A glycine is the most distinctive residue of this site: with no side chain, it leaves its backbone exposed in a loop that runs on through a pair of histidines. The target is a bacterial pyridoxamine 5'-phosphate oxidase N-terminal domain-containing protein, and the binder is an 83-residue minibinder. Every structure and outcome here reflects a computer model's view of the interface, with nothing measured in a lab.

Target sequence: MGEVWDREKRIDAEAGEKYRRAIHGFISQYHRDTLSFLMTTRKNGLPMMRPVSTFVEGWTIQTISQHHQVKLTHVRNHPIVGYLFTDAEGEPYNDLGYTKNVWIAGRCEIVEEPDEIQAFFQRRLAATGIGDAHPHDQSYRRVLMKTTPEYLRAEGFAEQQRPVIYKTFPPI

Starting binder: SLRRKQRDTFDEALANATTEQDKANITEAKASVEGFFVEGIGADDMSVEEKKERLRKLLEYLKGKFSGSPVMVALIDKLLDQI

Backbone model:
């Protein structure tokens, strides 16, 4: 059963493209001014959530982490994670009755290769002005959490309080 | 908050900078300190005291890196005093 959710099937191609770019822009700007939240799952099934900083490239959601952090243990045991992006600066409700929010579920890969992590820092610095805090301390090891989305739900973008749901993520 | 206070301190220094080299140095140091605060988000197992000590180490490193600039030394000393 490869059908897209009912909401997406009712949105014509032009309207779908319009919301997709706006939603992508929202999650790509959010991490500069507000926190995003990462949900991971313990071995026993308990969900755990914490604020994180993100850097989004295409549809890949990236979080840098110290190598010993507990969220990494959760991901290594259960690689499906969730992200919430929300409008911390905005109205509790907009004209559509909701603050903008984007919920994403996806598969998280943990990248440990130092050259790839260094390249991440350079790309983030160029795009955001946020640099590497520890270029001087080789013992301060970081890993990169890279999440490929499998499901996205957005509220506050479509008219009449309707959610927008994507299960496929073509390039922006 | 400490992050906001230090960001405001960097922004004031940048606004008052009179040379392109000072502007570049302030921008580079600000990028590193913002990186520090961003990495602290979600660091569940690090105490406030540990975070402060790591920030102090970063600022001492930057002070050494920019030791040839009186503007930078003064700026970083102010940032150290805020911890």
């Amino acid at each position: 059963m490869g059908e897209v959710w009912d909401r997406e099937k009712r949105i014509d191609a032009e309207a779908g493209e319009k919301y997709r770019r706006a939603i992508h822009g929202f999650i790509s700007q959010y991490h500069r001014d507000t926190l995003s939240f990462l949900m991971t799952t313990r071995k026993n099934g308990l969900p755990m959530m914490r604020p994180v900083s993100t850097f989004v490239e295409g549809w890949t959601i990236q979080t840098i982490s110290q190598h010993h952090q507990v969220k990494l243990t959760h991901v290594r045991n259960h690689p499906i994670v969730g992200y919430l992006f929300t409008d911390a600066e905005g109205e509790p409700y907009n004209d559509l009755g909701y603050t903008k929010n984007v919920w994403i579920a996806g598969r998280c890969e943990i990248v440990e290769e130092p050259d790839e992590i260094q390249a991440f820092f350079q790309r983030r610095l160029a795009a955001t002005g946020i640099g590497d805090a520890h270029p001087h301390d080789q013992s301060y090891r970081r890993v990169l959490m890279k999440t490929t989305p499998e499901y996205l739900r957005a509220e506050g973008f479509a008219e009449q309080q309707r959610p927008v749901i994507y299960k496929t993520f073509p390039p922006i | 908050s400490l992050r906001r206070k230090q960001r405001d301190t960097f922004d004031e220094a940048l606004a008052n900078a009179t040379t392109e080299q000072d502007k570049a140095n302030i921008t580079e140091a600000k990028a590193s300190v913002e990186g520090f605060f961003v990495e602290g988000i979600g660091a569940d197992d690090m105490s406030v005291e540990e975070k402060k000590e790591r920030l102090r180490k970063l600022l001492e490193y930057l002070k050494g890196k920019f030791s040839g600039s009186p503007v930078m030394v003064a700026l970083i000393d102010k940032l150290l005093d805020q911890i």

That glycine, target G131, hydrogen-bonds backbone to backbone with A31 in the binder's second helix. The binder's following loop lies along target P51, V52, H68 and Q69, and its third helix meets target H136 and Y140. Each trial changes the working design, the best so far, and replacements always name binder residues.

Trial 1 makes I41V/D45E in the binder's loop, and the design ranks about the same. The shorter V41 still touches target P51 and V52 but no longer reaches L35. E45 keeps the hydrogen bond to target Q69 and drops the one to H68. These outer contacts appear dispensable, and the starting binder remains the working design.

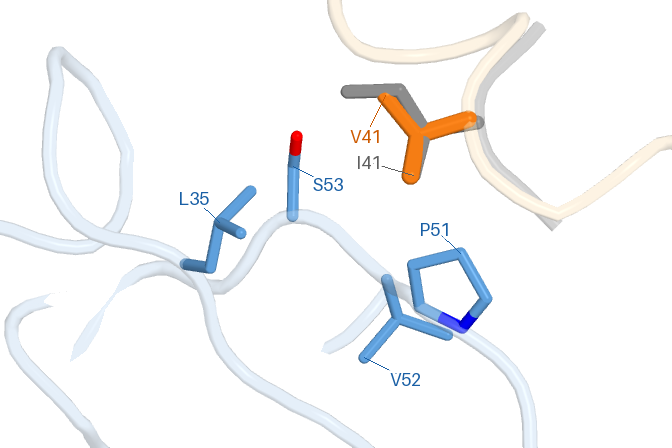
I41V beside target L35, P51, V52 and S53, with the old side chain gray, the new one orange and target residues blue. Each close-up shows one of several predicted models, with close polar atoms joined by dashes; the text follows the consensus of the predictions, so the two can differ.

With D45A/L58N in trial 2, predicted affinity is essentially unchanged. A45 cannot form the aspartate's hydrogen bonds to target H68 and Q69. In the third helix, N58 trades the leucine's contact with target H136 for contact with H134 and a hydrogen bond to its backbone. Gain and loss may cancel, or neither may matter much. The pair is not kept.

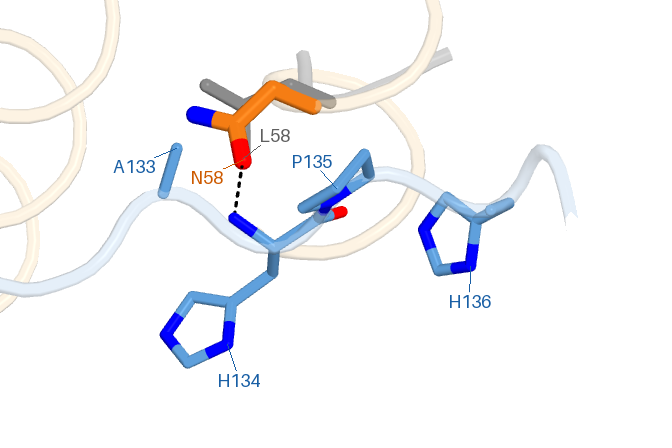
L58N with target A133, H134, P135 and H136.

Trial 3 introduces V38N/E39D in the second helix, and the modelled interaction gets stronger. N38 preserves the valine's contact with target I130 and adds hydrogen bonding to S53. E39 formed a salt bridge with target R142 but sat near the like charge of D132. The shorter D39 escapes that neighbor, stays against I64 and pairs with R124 instead. Either replacement could explain the gain, and both enter the working design.

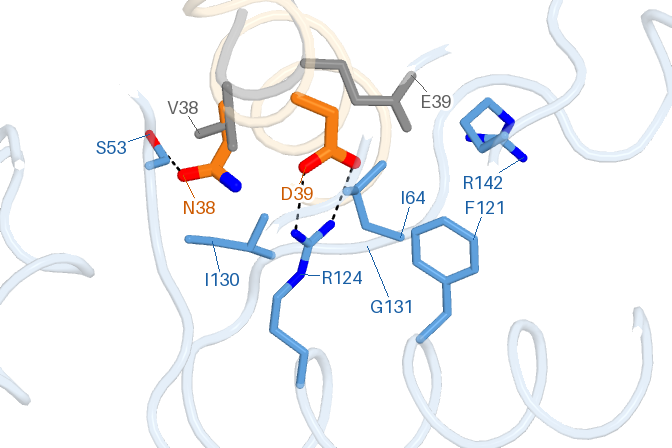
V38N/E39D among target S53, I64, R124, I130 and R142.

A31V/S32Y/I41P, in trial 4, ranks far worse. The model cannot place this binder with confidence, so only the old contacts offer clues. A branched valine might crowd the backbone bond between position 31 and target G131, tyrosine adds bulk where serine only grazed D132 and A133, and proline constrains the loop beside P51. The trial cannot separate these possibilities.

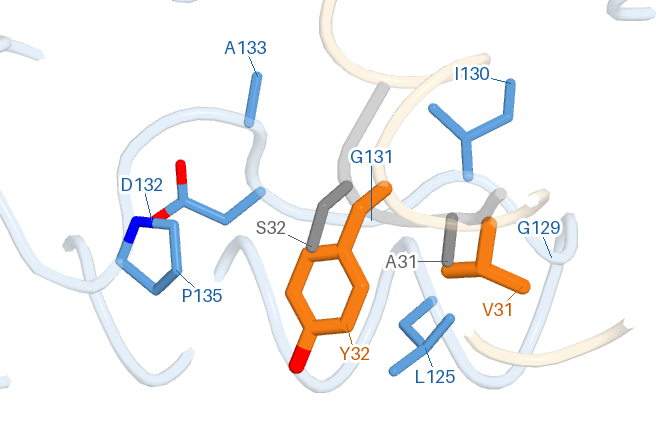
A31V/S32Y beside target L125 and the loop residues G129 to A133.

In trial 5, R7Y/D45E/R54E lowers predicted affinity. The first helix loses the salt bridge from R7 to target D33, while E45 moves its hydrogen bond from target Q69 to H68. R54 lay against target Y140, but E54 only brushes H134 and H136. Since D45E was tolerated in trial 1, the lost arginines are the likelier cause.

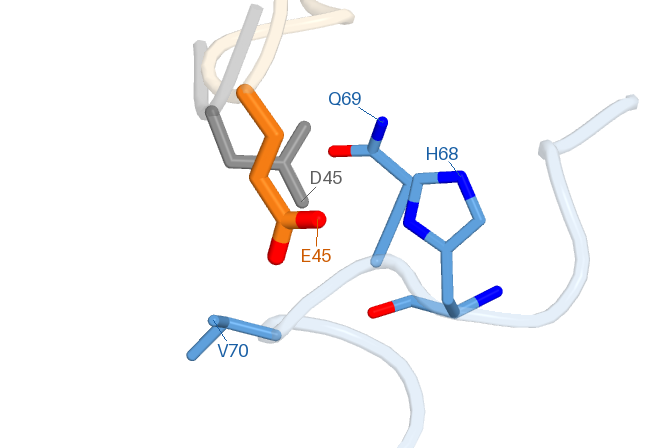
D45E near target H68, Q69 and V70.

Trial 6 tries A31N/I41F/R54G, which ranks lower. N31 retains the backbone bond to target G131 and adds contact with L125 and G129. F41 touches target L35 and V52 but leaves P51, and G54 all but loses Y140. Glycine also tends to destabilize a helix, so the losses at 41 and 54 plausibly outweigh anything gained at 31.

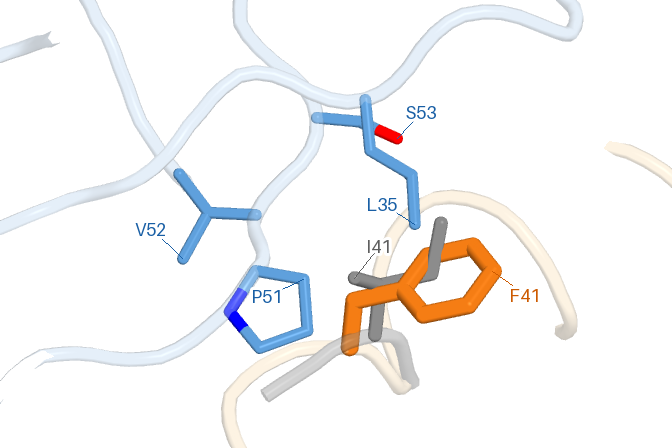
I41F with target L35, P51, V52 and S53.

After D39S/I41L/A43V in trial 7, the modelled interaction is much weaker. No reliable binding pose emerges. Serine lacks the charge with which D39 paired with target R124, making it a natural suspect. However, leucine also changes the shape presented to target P51 and V52, and valine enlarges a loop residue that only skimmed Q69.

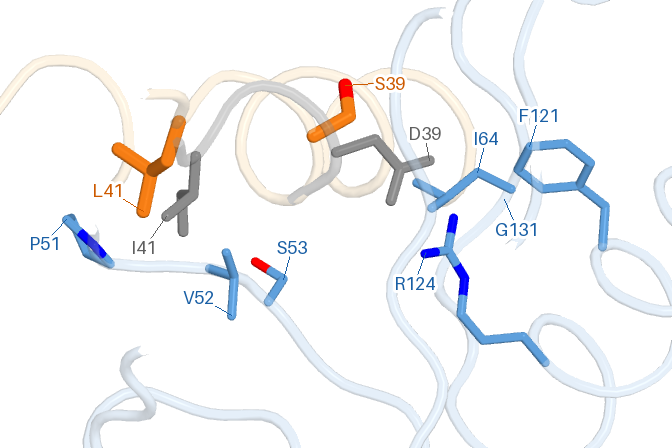
D39S/I41L with target P51, V52, S53, I64 and R124.

Trial 8 combines R4V/F36V/D39A/R54E and ranks far lower. The binder's placement is again uncertain. The replacements remove the charges behind R4's salt bridge to target D33 and D39's to R124, along with the arginine that rested on Y140. F36 had little target contact, though shrinking it could disturb the binder's own fold.

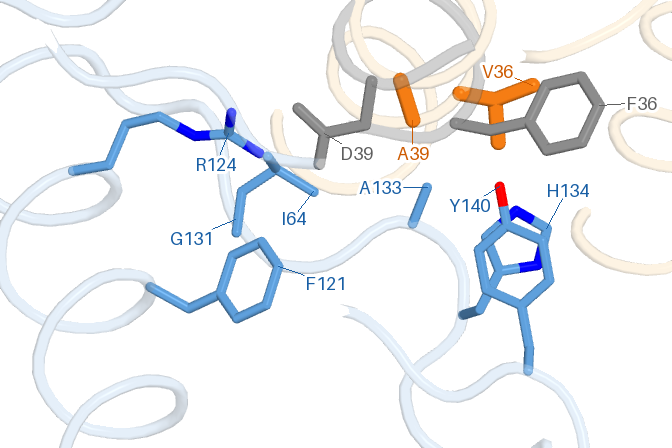
F36V/D39A near target I64, R124, A133, H134 and Y140.

For E34M/D39P/M46S/R54Q in trial 9, predicted affinity is much lower. There is no dependable pose to inspect. E34 and M46 made only glancing contact, with target I130 and Q66 respectively, while R54 lay against Y140. Proline at 39 both removes the partner of target R124 and lacks the backbone NH that a helix normally uses, which may be the main cost.

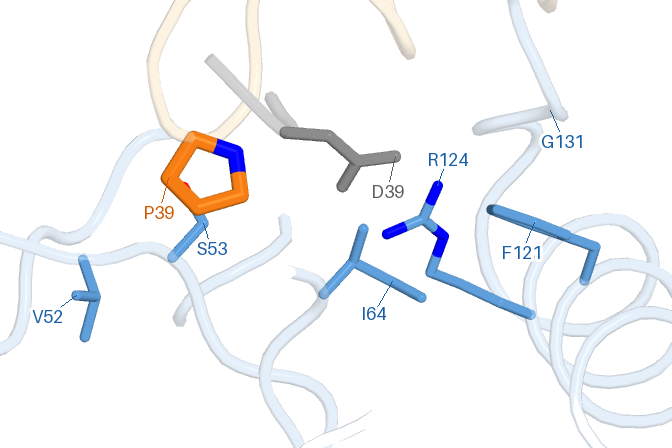
D39P, laid onto the earlier design's pose, with target S53, I64, F121 and R124.

Trial 10 brings S32Q/G40N/R54Q/K57R, and the design ranks higher. Q32 reaches the backbone of target H134, and N40 hydrogen-bonds to Q66 and Y140, where glycine had no lasting contact. Q54 also bonds to target Q66 while staying against Y140. Unlike the lysine, R57 engages the target, lying along H136 and forming a salt bridge with D137.

Amides can both donate and accept hydrogen bonds, which suits this polar surface. Binder F36 also settles against target Y140, although I41 loses V52. No single replacement can claim the gain, and all four are carried forward.

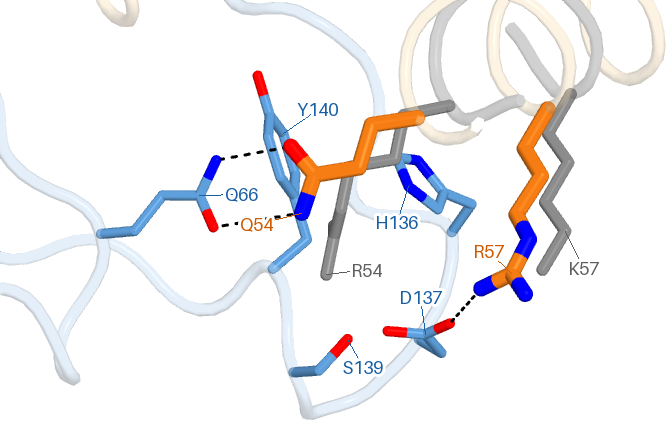
R54Q/K57R with target Q66, H136, D137, S139 and Y140.

With N38A/D39Y in trial 11, the modelled interaction gets far weaker. A38 gives up the hydrogen bonding to target S53 and only grazes I130. Y39 lies against target Q66, Y140 and R142, without the R124 salt bridge, while binder F36 and N40 lose their hold on Y140. The new ring may be displacing useful neighbors as well as removing a charge pair.

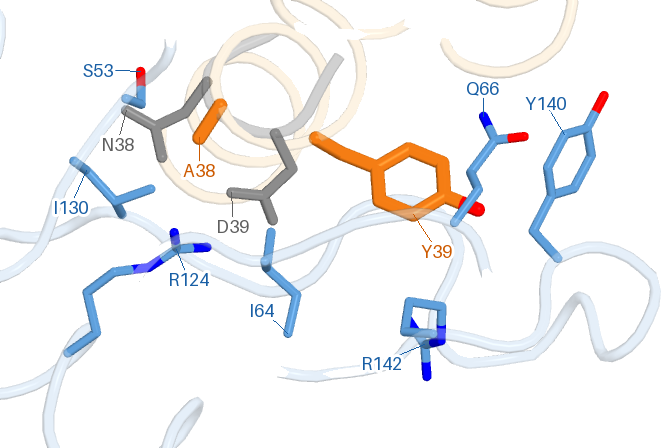
N38A/D39Y among target S53, I64, Q66, R124, I130, Y140 and R142.

Trial 12 places I41E/D44Y in the loop, and it ranks worse. E41 loses the isoleucine's contact with target P51, as might be expected of a charge facing a nonpolar ring. In the working design, D44 forms a salt bridge with target R50, hydrogen-bonds with Q69 and K71, and touches M48 and V70. Y44 merely rests against R50 and P51. Either loss could account for the drop.

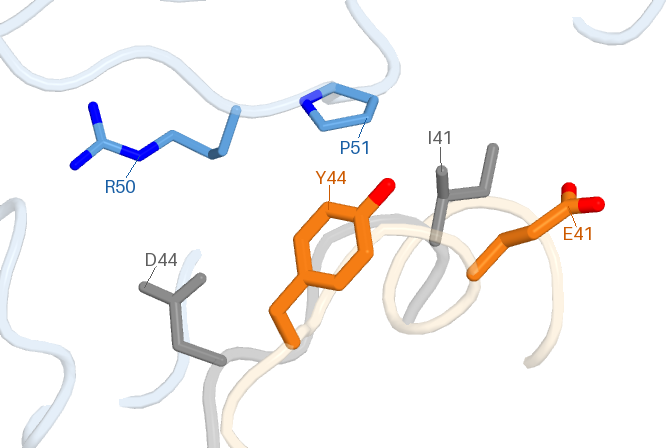
I41E/D44Y by target R50 and P51, with the old binder laid onto the new pose.

A31V/F36I/D45L, in trial 13, makes predicted affinity much lower. The model finds no convincing placement. Valine again occupies the position next to target G131, and isoleucine removes the aromatic ring that now meets Y140. D45 only lightly touched target Q69 and V70, so the two branched residues in the helix seem likelier causes than L45.

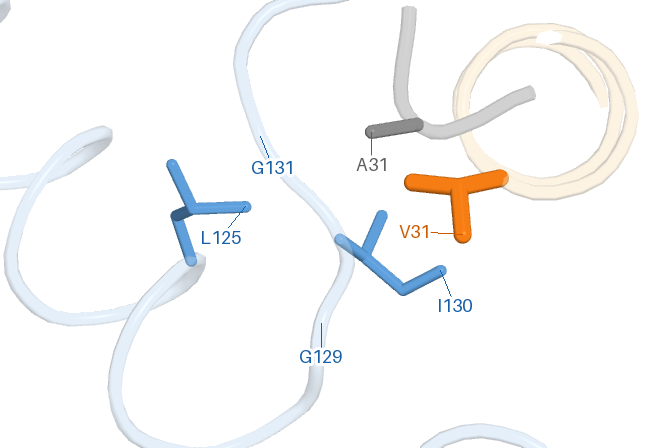
A31V next to target L125, G129, I130 and G131.

Trial 14 makes E34D/I41V/M46I, and the design ranks better. D34, like the glutamate, only skims target I130. V41 holds P51 and recovers V52, and I46 fits against target Q66, H68 and Q69, which methionine only brushed. Nearby, binder D45 gains a hydrogen bond to the backbone of target V70, though G42 loses its backbone bonds.

Compact branched side chains may seat this loop more snugly. I41V brought no gain when paired with D45E in trial 1, so its contribution is uncertain. All three replacements join the working design.

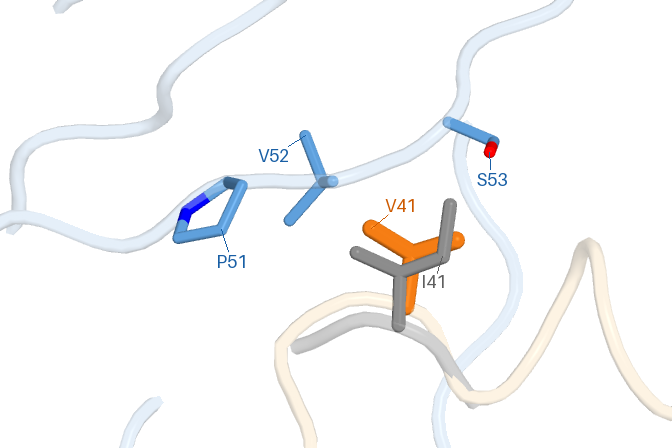
I41V against target P51, V52 and S53.

In trial 15, A31N/G35A ranks far worse. N31 loses the backbone bond to target G131, and the new methyl group at 35 meets D132 and A133. Binder F36 and L58 both lose contact with target A133. Asparagine kept the G131 bond in trial 6, so alanine may be pushing the helix away from the target loop, although neither replacement is tested alone.

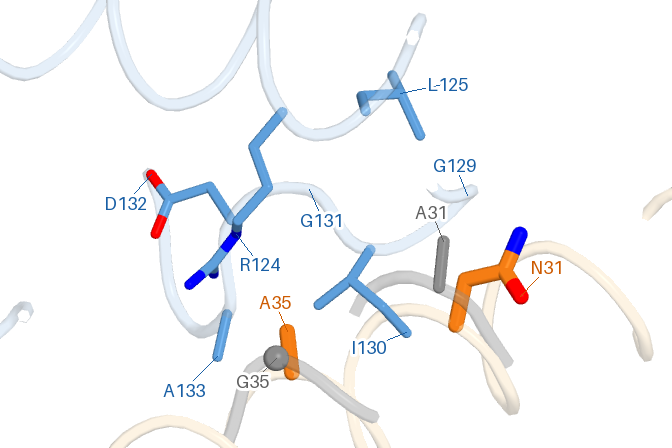
A31N/G35A with target R124, L125 and G129 to A133.

The best design overall is that of trial 14, which carries the replacements from trials 3, 10 and 14. It ranks far better than the start, and its interface is predicted with confidence.

Final binder: SLRRKQRDTFDEALANATTEQDKANITEAKAQVDGFFNDNVGADDISVEEKKEQLRRLLEYLKGKFSGSPVMVALIDKLLDQI

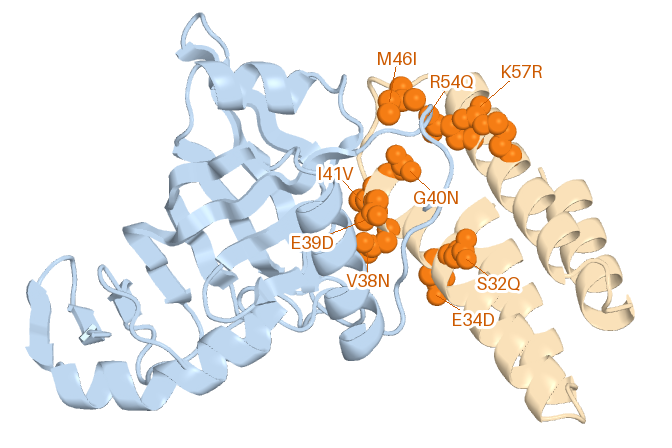
The whole final complex, with the target pale blue, the binder pale orange and side chains that differ from the start as orange spheres.

For this target, the predictions favor a helix lying close to the G131 loop, with small residues at binder positions 31 and 35. Along that helix, they favor asparagine at 38 for target S53, aspartate at 39 for R124, and phenylalanine at 36 beside A133 and Y140. Amides at binder 40 and 54 suit target Q66 and Y140, glutamine at 32 reaches the target loop's backbone, and arginine at 57 complements D137.

In the binder's loop, the predictions favor a compact nonpolar side chain at 41 against target P51 and V52, aspartate retained at 44, and isoleucine at 46 beside Q66, H68 and Q69. Position 45 appears more forgiving. They disfavor added bulk at 31 or 35, losing the acid at 39, a charge at 41, and glutamate or glycine at 54. Because every trial changes several residues, these preferences are inferences from combinations, and whether any design really binds remains unknown.